User: The target is ribonuclease P protein component 4 from a Candidatus Helarchaeota archaeon, possibly just one domain, and the binder is a nanobody. Both are numbered sequentially.

Target: MANRIIKRKKFIKKIASEQIIVLFEQAKQIFKEDPGKSQRYTDMARAISKKCKARIPGQYKIQICRHCKSYLMPGKNCRIRIRSNKKRHMTITCFNCKKSTRYYY

Starting nanobody: EVQLVESGGGLVQPGGSLRLSCAASGVTYSPNVMGWFRQAPGKGREFVATHEDIGGSRRTNYADSVKGRFTISRDNAGNSVYLQMNSLRAEDTAVYYCLFLYGSDSDDDNYYWYWGQGTQVTVSS

This is the structural model for those sequences.
């Protein structure tokens, strides 16, 4: 019983992880034509991740605004800047919510 | 484990050229941000250039002091970053460090900067 439940959860997690990747690749492909659909794919991927406890891969997670969850495309709806003043960091500023995420170096 | 291997530093005369290379290993995807910083003797690390590839949106940024002379690029597989340095001047003499921003799929939600050991560039007549 316990071994079968663990096996089933692992299988569901694997399928969820594969679907998350597909959704982010679709969000990338459609963004210029239909940014709203791109956002819907992103929202679906986040919902799958939460429900199935499947991590969103790092290459895609950087494209989700940590504050408002908008799908981010640099030069379109967000800005990236390198700061070397008092605290050295890179910022990604989301234009939808106007908030920034910092990556210190 | 993420590791960086740097090459291409050396001694060159003013007006000369060098090409720096840096390769990432231990990654499961091409790092989203790659770049170069430099440090001259007795000075802090100075931004030189970055290449950003986030969702296929590719952008480059340069310090004002190197614009038009230096070009950052990456290979098609995306695990290596290059710095083509042309029209070199004495003030370009420094240790050049590559850096990557990378978040592992199996770790927490955090992204970390990984730094190379540095390669010496000396511009001297």
């Amino acid at each position: 019983m316990a071994n079968r439940i663990i096996k089933r959860k692992k299988f569901i997690k694997k399928i969820a992880s594969e679907q998350i990747i597909v959704l982010f690749e679709q969000a990338k492909q459609i963004f210029k034509e239909d940014p709203g659909k791109s956002q819907r794919y992103t929202d679906m991927a986040r919902a799958i991740s939460k429900k199935c406890k499947a991590r969103i891969p790092g290459q895609y997670k950087i494209q989700i605004c940590r504050h408002c969850k908008s799908y981010l495309m640099p030069g379109k709806n967000c800005r990236i800047r390198i700061r070397s003043n008092k605290k050295r960091h890179m910022t990604i500023t989301c234009f939808n919510c106007k908030k920034s995420t910092r990556y210190y170096y | 484990e993420v590791q960086l291997v740097e090459s291409g530093g050396g001694l060159v005369q003013p007006g000369g050229s060098l090409r720096l290379s840096c390769a990432a290993s231990g990654v499961t995807y091409s790092p989203n941000v790659m770049g170069w910083f430099r440090q001259a003797p007795g000075k802090g690390r100075e931004f030189v250039a970055t290449h950003e590839d986030i969702g296929g949106s590719r952008r480059t940024n340069y310090a004002d002091s190197v614009k038009g002379r230096f070009t950052i690029s990456r290979d098609n597989a995306g695990n290596s970053v290059y710095l083509q340095m042309n029209s070199l001047r004495a003030e370009d003499t420094a240790v050049y460090y590559c850096l990557f921003l990378y978040g592992s799929d199996s770790d927490d939600d955090n992204y970390y900067w990984y730094w190379g050991q540095g390669t010496q560039v000396t511009v001297s007549s």

Where is the site?

Reply: It spans the target's helical stretch around G58 and I62, a loop around P74, strand residues I80, I82 and M90, and the Y103 to Y105 tail. All structures and changes in binding here are computed, not measured.

User: The first round edits the nanobody with E52D/W113F. E52 touches target I80, while W113 lies against target M90 and the tail, hydrogen bonding to its backbone. Does this do anything to binding?

Reply: Yes, it greatly weakens predicted binding, and no reliable complex emerges. Phenylalanine lacks tryptophan's breadth and ring NH, which may matter, but the shorter D52 could also be responsible.

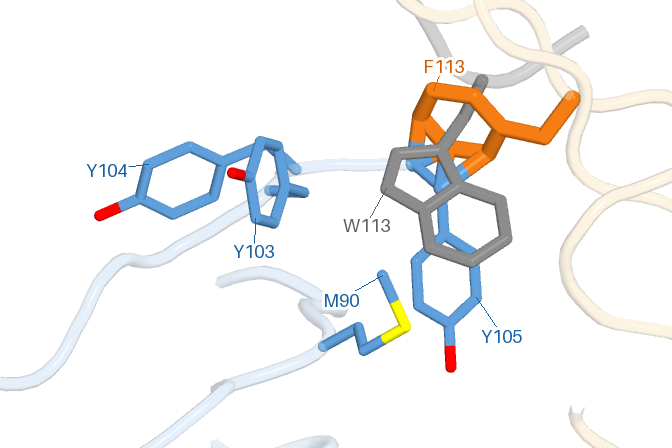
W113F beside target M90 and Y103 to Y105, with the old side chain gray, the new one orange and target residues blue. These views use one predicted model apiece and draw its polar contacts as dashes; some don't hold up in repeat predictions, and the text doesn't count them.

User: Next is R59A/Y111L. R59 touches target P74. Y111 contacts target G58, I62 and Y103, hydrogen bonding to the backbone of the first two. Is the target held more firmly?

Reply: Yes, more firmly in the model, making this the best design so far. A59 has no lasting contact, and L111 keeps target I62 and Y103 without the hydrogen bonds. Binder D105 shifts from target P57 and G58 to R55. This round cannot separate the two edits.

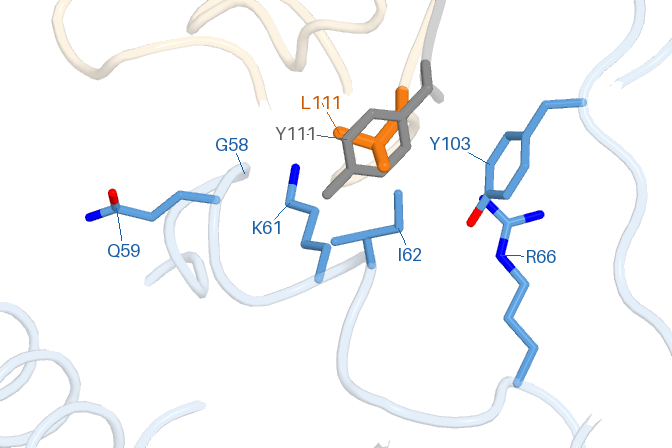
Y111L near target G58, I62 and Y103.

User: Does L111Y, reverting the leucine that touches target I62 and Y103, tighten or loosen the complex?

Reply: It loosens the modelled complex, so leucine stays. Tyrosine regains its hydrogen bonds to target G58 and I62, while binder D105 loses its bond to target R55. Leucine probably fits this greasy patch better, and extra hydrogen bonds need not repay the cost of shedding water.

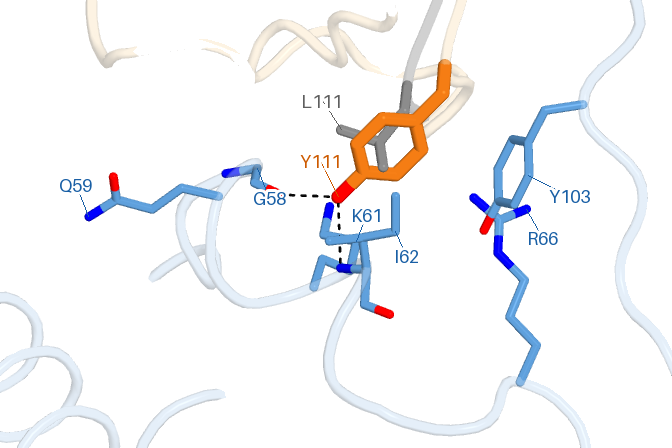
L111Y near target G58, I62 and Y103.

User: Both CDR3 leucines, L101 and L111, touch target Y103, and L111 also meets I62. Is binding diminished with L101I/L111I?

Reply: Yes, predicted binding falls sharply, with no dependable pose. Isoleucine is similarly greasy but branches nearer the backbone, so shape may matter at either position.

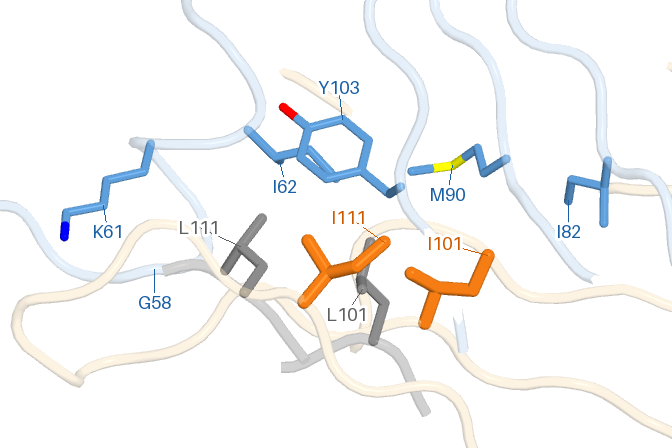
L101I/L111I near target I62, M90 and Y103.

User: Could T50S/L101V boost binding? T50 rests on target I82, and L101 on target Y103.

Reply: No, it is predicted to reduce binding greatly. S50 loses steady contact, V101 only grazes target M90, and binder W113 loses its hydrogen bond to target Y103. Both side chains shrink, plausibly leaving gaps.

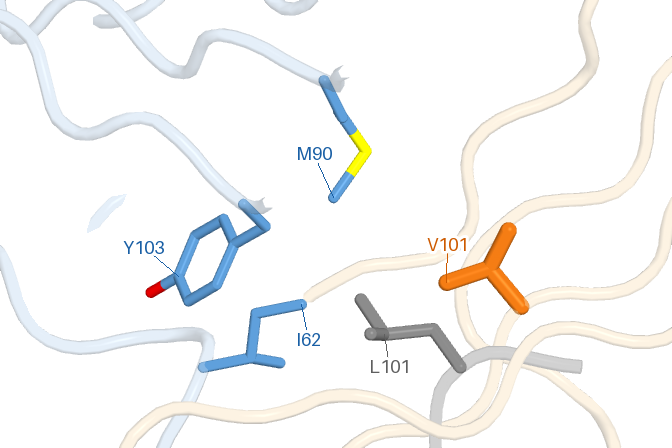
L101V near target I62, M90 and Y103.

User: In CDR1, N32 touches target Q59 and I62. Is N32H an upgrade?

Reply: No, a large predicted downgrade, without a trustworthy pose. The histidine ring may be too bulky beside this helix.

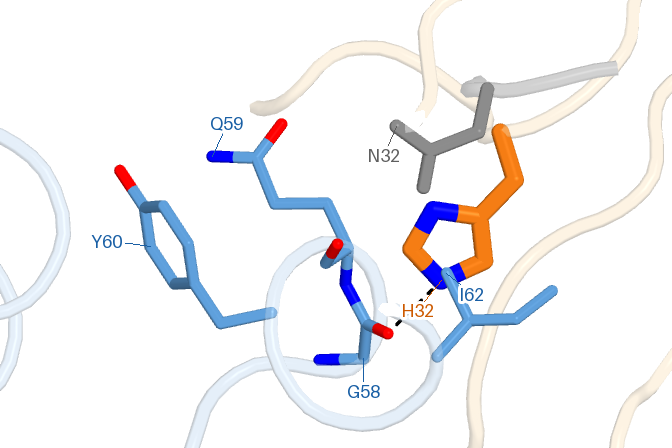
N32H near target Q59 and I62.

User: In CDR2, I54 sits against target I62, Q63 and P74. Does I54F affect binding?

Reply: Yes, it weakens it considerably in the model. F54 keeps those neighbors and adds target I80, so the contacts don't explain the loss. Perhaps the ring fits this space poorly.

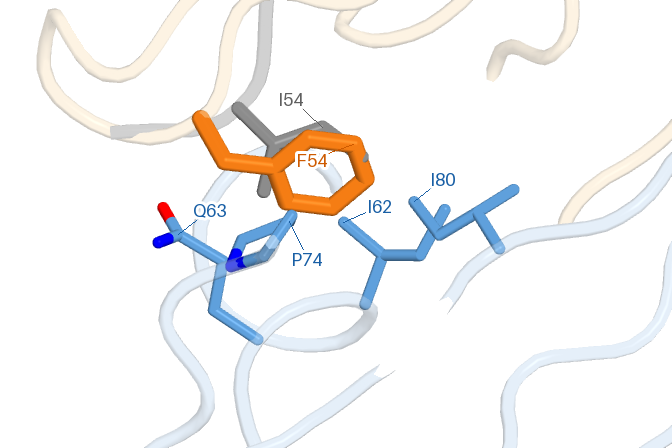
I54F among target I62, Q63, P74 and I80.

User: With L101 on target Y103, and L111 on target I62 and Y103, would L101K/L111V give a firmer hold?

Reply: No, a far weaker predicted hold, with no convincing placement. Lysine brings charge to a nonpolar patch and valine shortens the reach, and either could hurt.

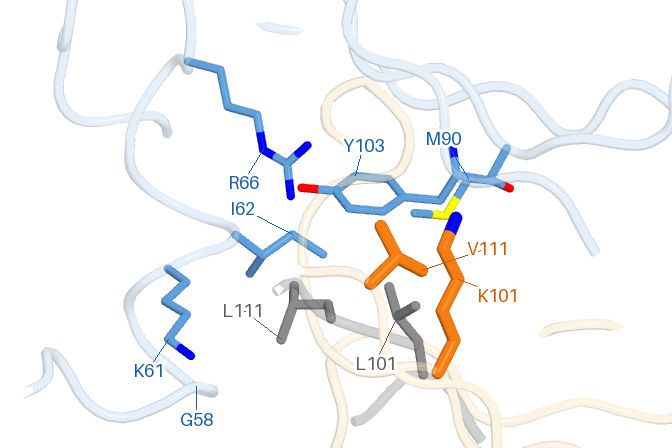
L101K/L111V overlaid on the earlier pose, near target I62, M90 and Y103.

User: G55 only brushes target K28, Q63 and M73, and N110 brushes target R66. Does G55D/N110Q tighten or loosen things?

Reply: It loosens the computed complex greatly, leaving its arrangement uncertain. A charge at binder position 55 or the longer glutamine might be unwelcome.

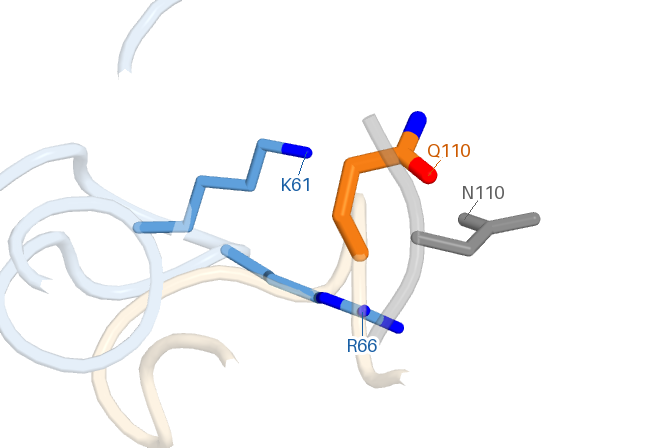
N110Q overlaid on the earlier pose, near target K61 and R66.

User: Is binding diminished by G55N alone, at that glycine lightly touching target K28, Q63 and M73?

Reply: Yes, the prediction is weaker. N55 contacts target Q63 and M73 and hydrogen bonds to Y71 and the L72 backbone. However, binder E52 loses target I80 and binder I54 trades target Q63 for I80, so fitting the amide may disturb its neighbors.

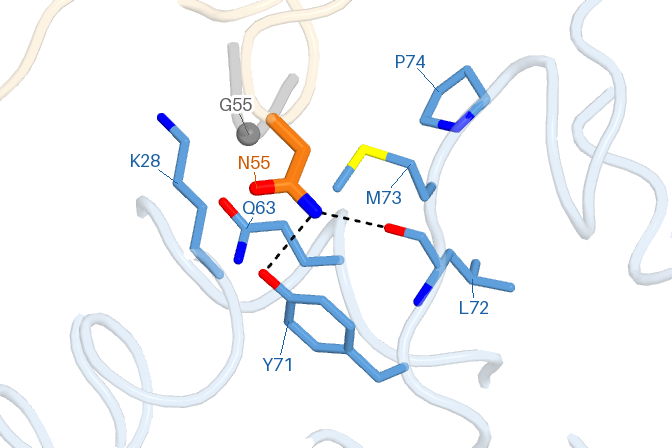
G55N near target Q63, Y71, L72 and M73.

User: Could I54L/S104G strengthen binding? I54 touches target I62, Q63 and P74, while S104 has no steady partner.

Reply: No, it is expected to weaken it greatly. L54 keeps those contacts and adds target I80, and G104 skims target G58. Altered branching or a floppier CDR3 could be responsible, but the contacts don't settle it.

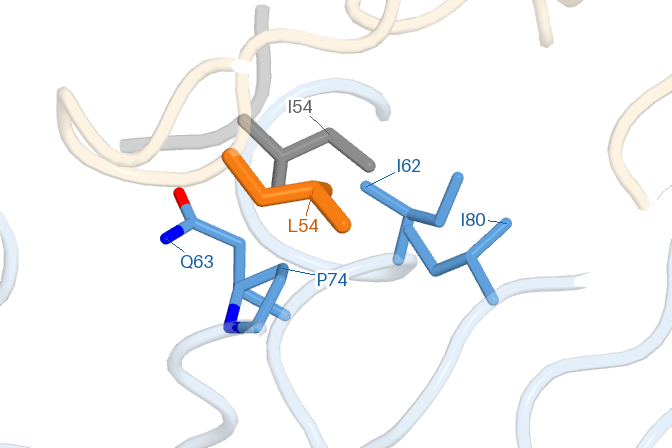
I54L among target I62, Q63, P74 and I80.

User: Y29 rests on target G58 and Q59, and S30 makes no lasting contact. Is Y29F/S30G an upgrade?

Reply: No, a steep downgrade in the model, which finds no reliable pose. The tyrosine hydroxyl may matter, or glycine may make CDR1 too flexible.

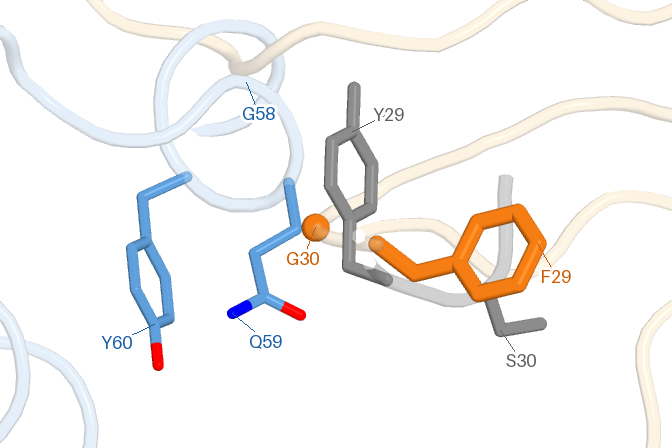
Y29F/S30G overlaid on the earlier pose, near target G58, Q59 and Y60.

User: Does G55S do anything, given glycine's faint contact with target K28, Q63 and M73?

Reply: Yes, it strengthens predicted binding and becomes the best design so far. S55 nestles against target Q63, Y71 and M73, hydrogen bonding to Y71 and the L72 backbone. Asparagine makes those bonds too, so serine's advantage is probably its smaller size. Binder E52 keeps target I80 this time.

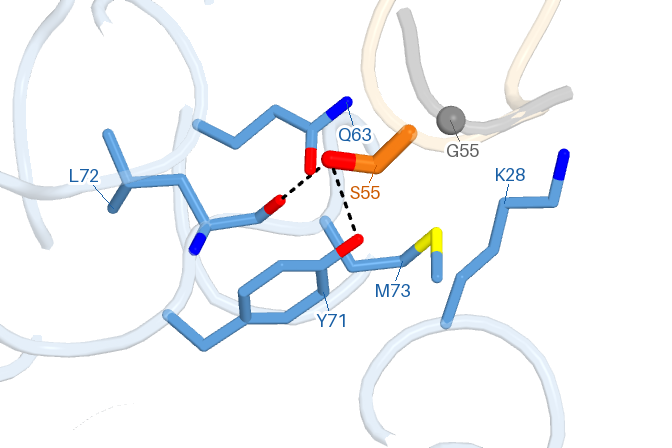
G55S near target Q63, Y71, L72 and M73.

User: G56 grazes target K28, and N110 now hydrogen bonds to target R66. Does G56Y/N110D hold the target more firmly?

Reply: No, much less firmly in the prediction. Y56 contacts target K28 and Q29, and D110 forms a salt bridge with target R66, but binder I54 loses target I80 and binder S55 loses target Q63. The tyrosine may displace CDR2, though neither edit is isolated.

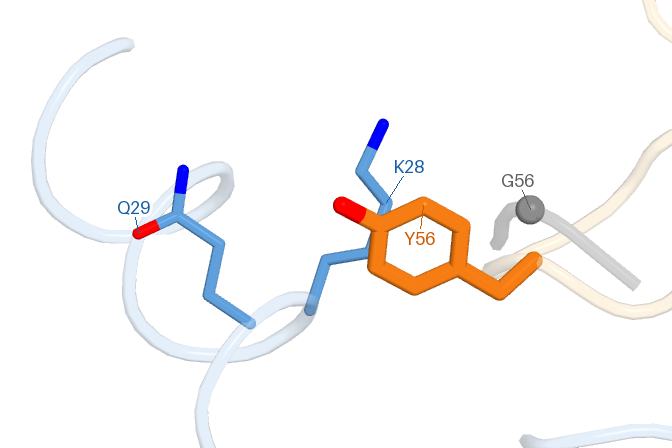
G56Y beside target K28 and Q29.

User: I54 now touches target I62, P74 and I80, and S55 bonds to target Y71 and L72. Does I54F/S55R tighten or loosen the complex?

Reply: It loosens it drastically in the model, with no credible pose. I54F is already unfavorable alone, and arginine probably overfills serine's niche.

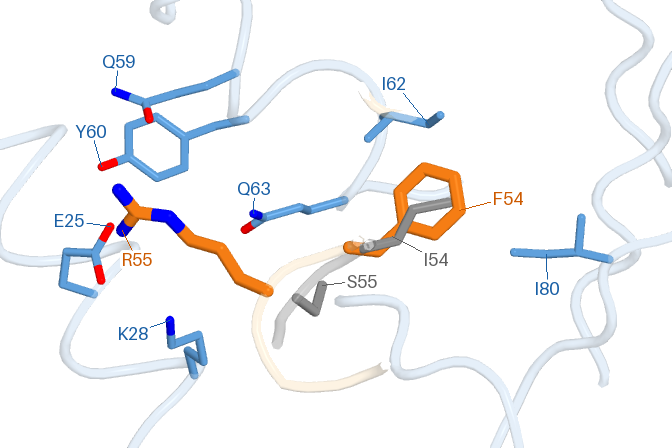
I54F/S55R overlaid on the earlier pose, near target K28, I62, Q63 and I80.

User: A59 has no steady contact, and S104 has a backbone hydrogen bond with target K61. Is binding diminished with A59R/S104Q?

Reply: No, predicted binding is enhanced, and both edits are kept. R59 just reaches target I80, and Q104 retains the backbone bond. Binder L101 gains target M90 and binder L111 gains target K61, while binder I54 loses target I80. CDR3 may sit more snugly, but neither edit can take sole credit.

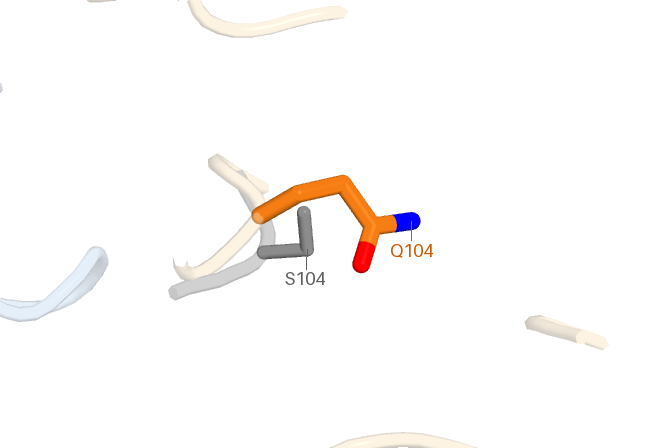
Close-up of S104Q.

User: Which design is best overall?

Reply: That last one, carrying G55S/S104Q/Y111L with the original R59 restored. It is predicted to bind far better than the start, with a confidently modelled interface.

Final nanobody: EVQLVESGGGLVQPGGSLRLSCAASGVTYSPNVMGWFRQAPGKGREFVATHEDISGSRRTNYADSVKGRFTISRDNAGNSVYLQMNSLRAEDTAVYYCLFLYGQDSDDDNLYWYWGQGTQVTVSS

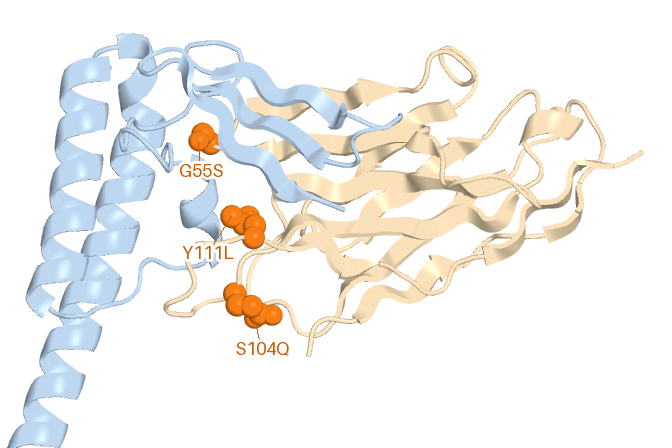
The final complex, with the target pale blue, the binder pale orange and side chains differing from the start as orange spheres.

User: What does this target want from a binder?

Reply: The predictions favor close-fitting nonpolar side chains over target I62, M90 and the tyrosine tail, supplied by binder L101, L111 and W113. Binder F47 and T50 cover target I82, and framework F37 and W115 meet target Y105.

In CDR2, they favor isoleucine at 54 against target I62 and P74, and a small hydrogen-bonding serine at 55 for target Y71 and L72. Binder Y29 and N32 line the target helix, while polar CDR3 residues meet target R55, K61 and R66.

They disfavor extra bulk at binder positions 32, 54 and 55, and tyrosine at 111. Shrinking or rebranching the nonpolar side chains and adding glycines also fare poorly, though that evidence comes from paired edits. Fit appears to matter more than added hydrogen bonds or salt bridges.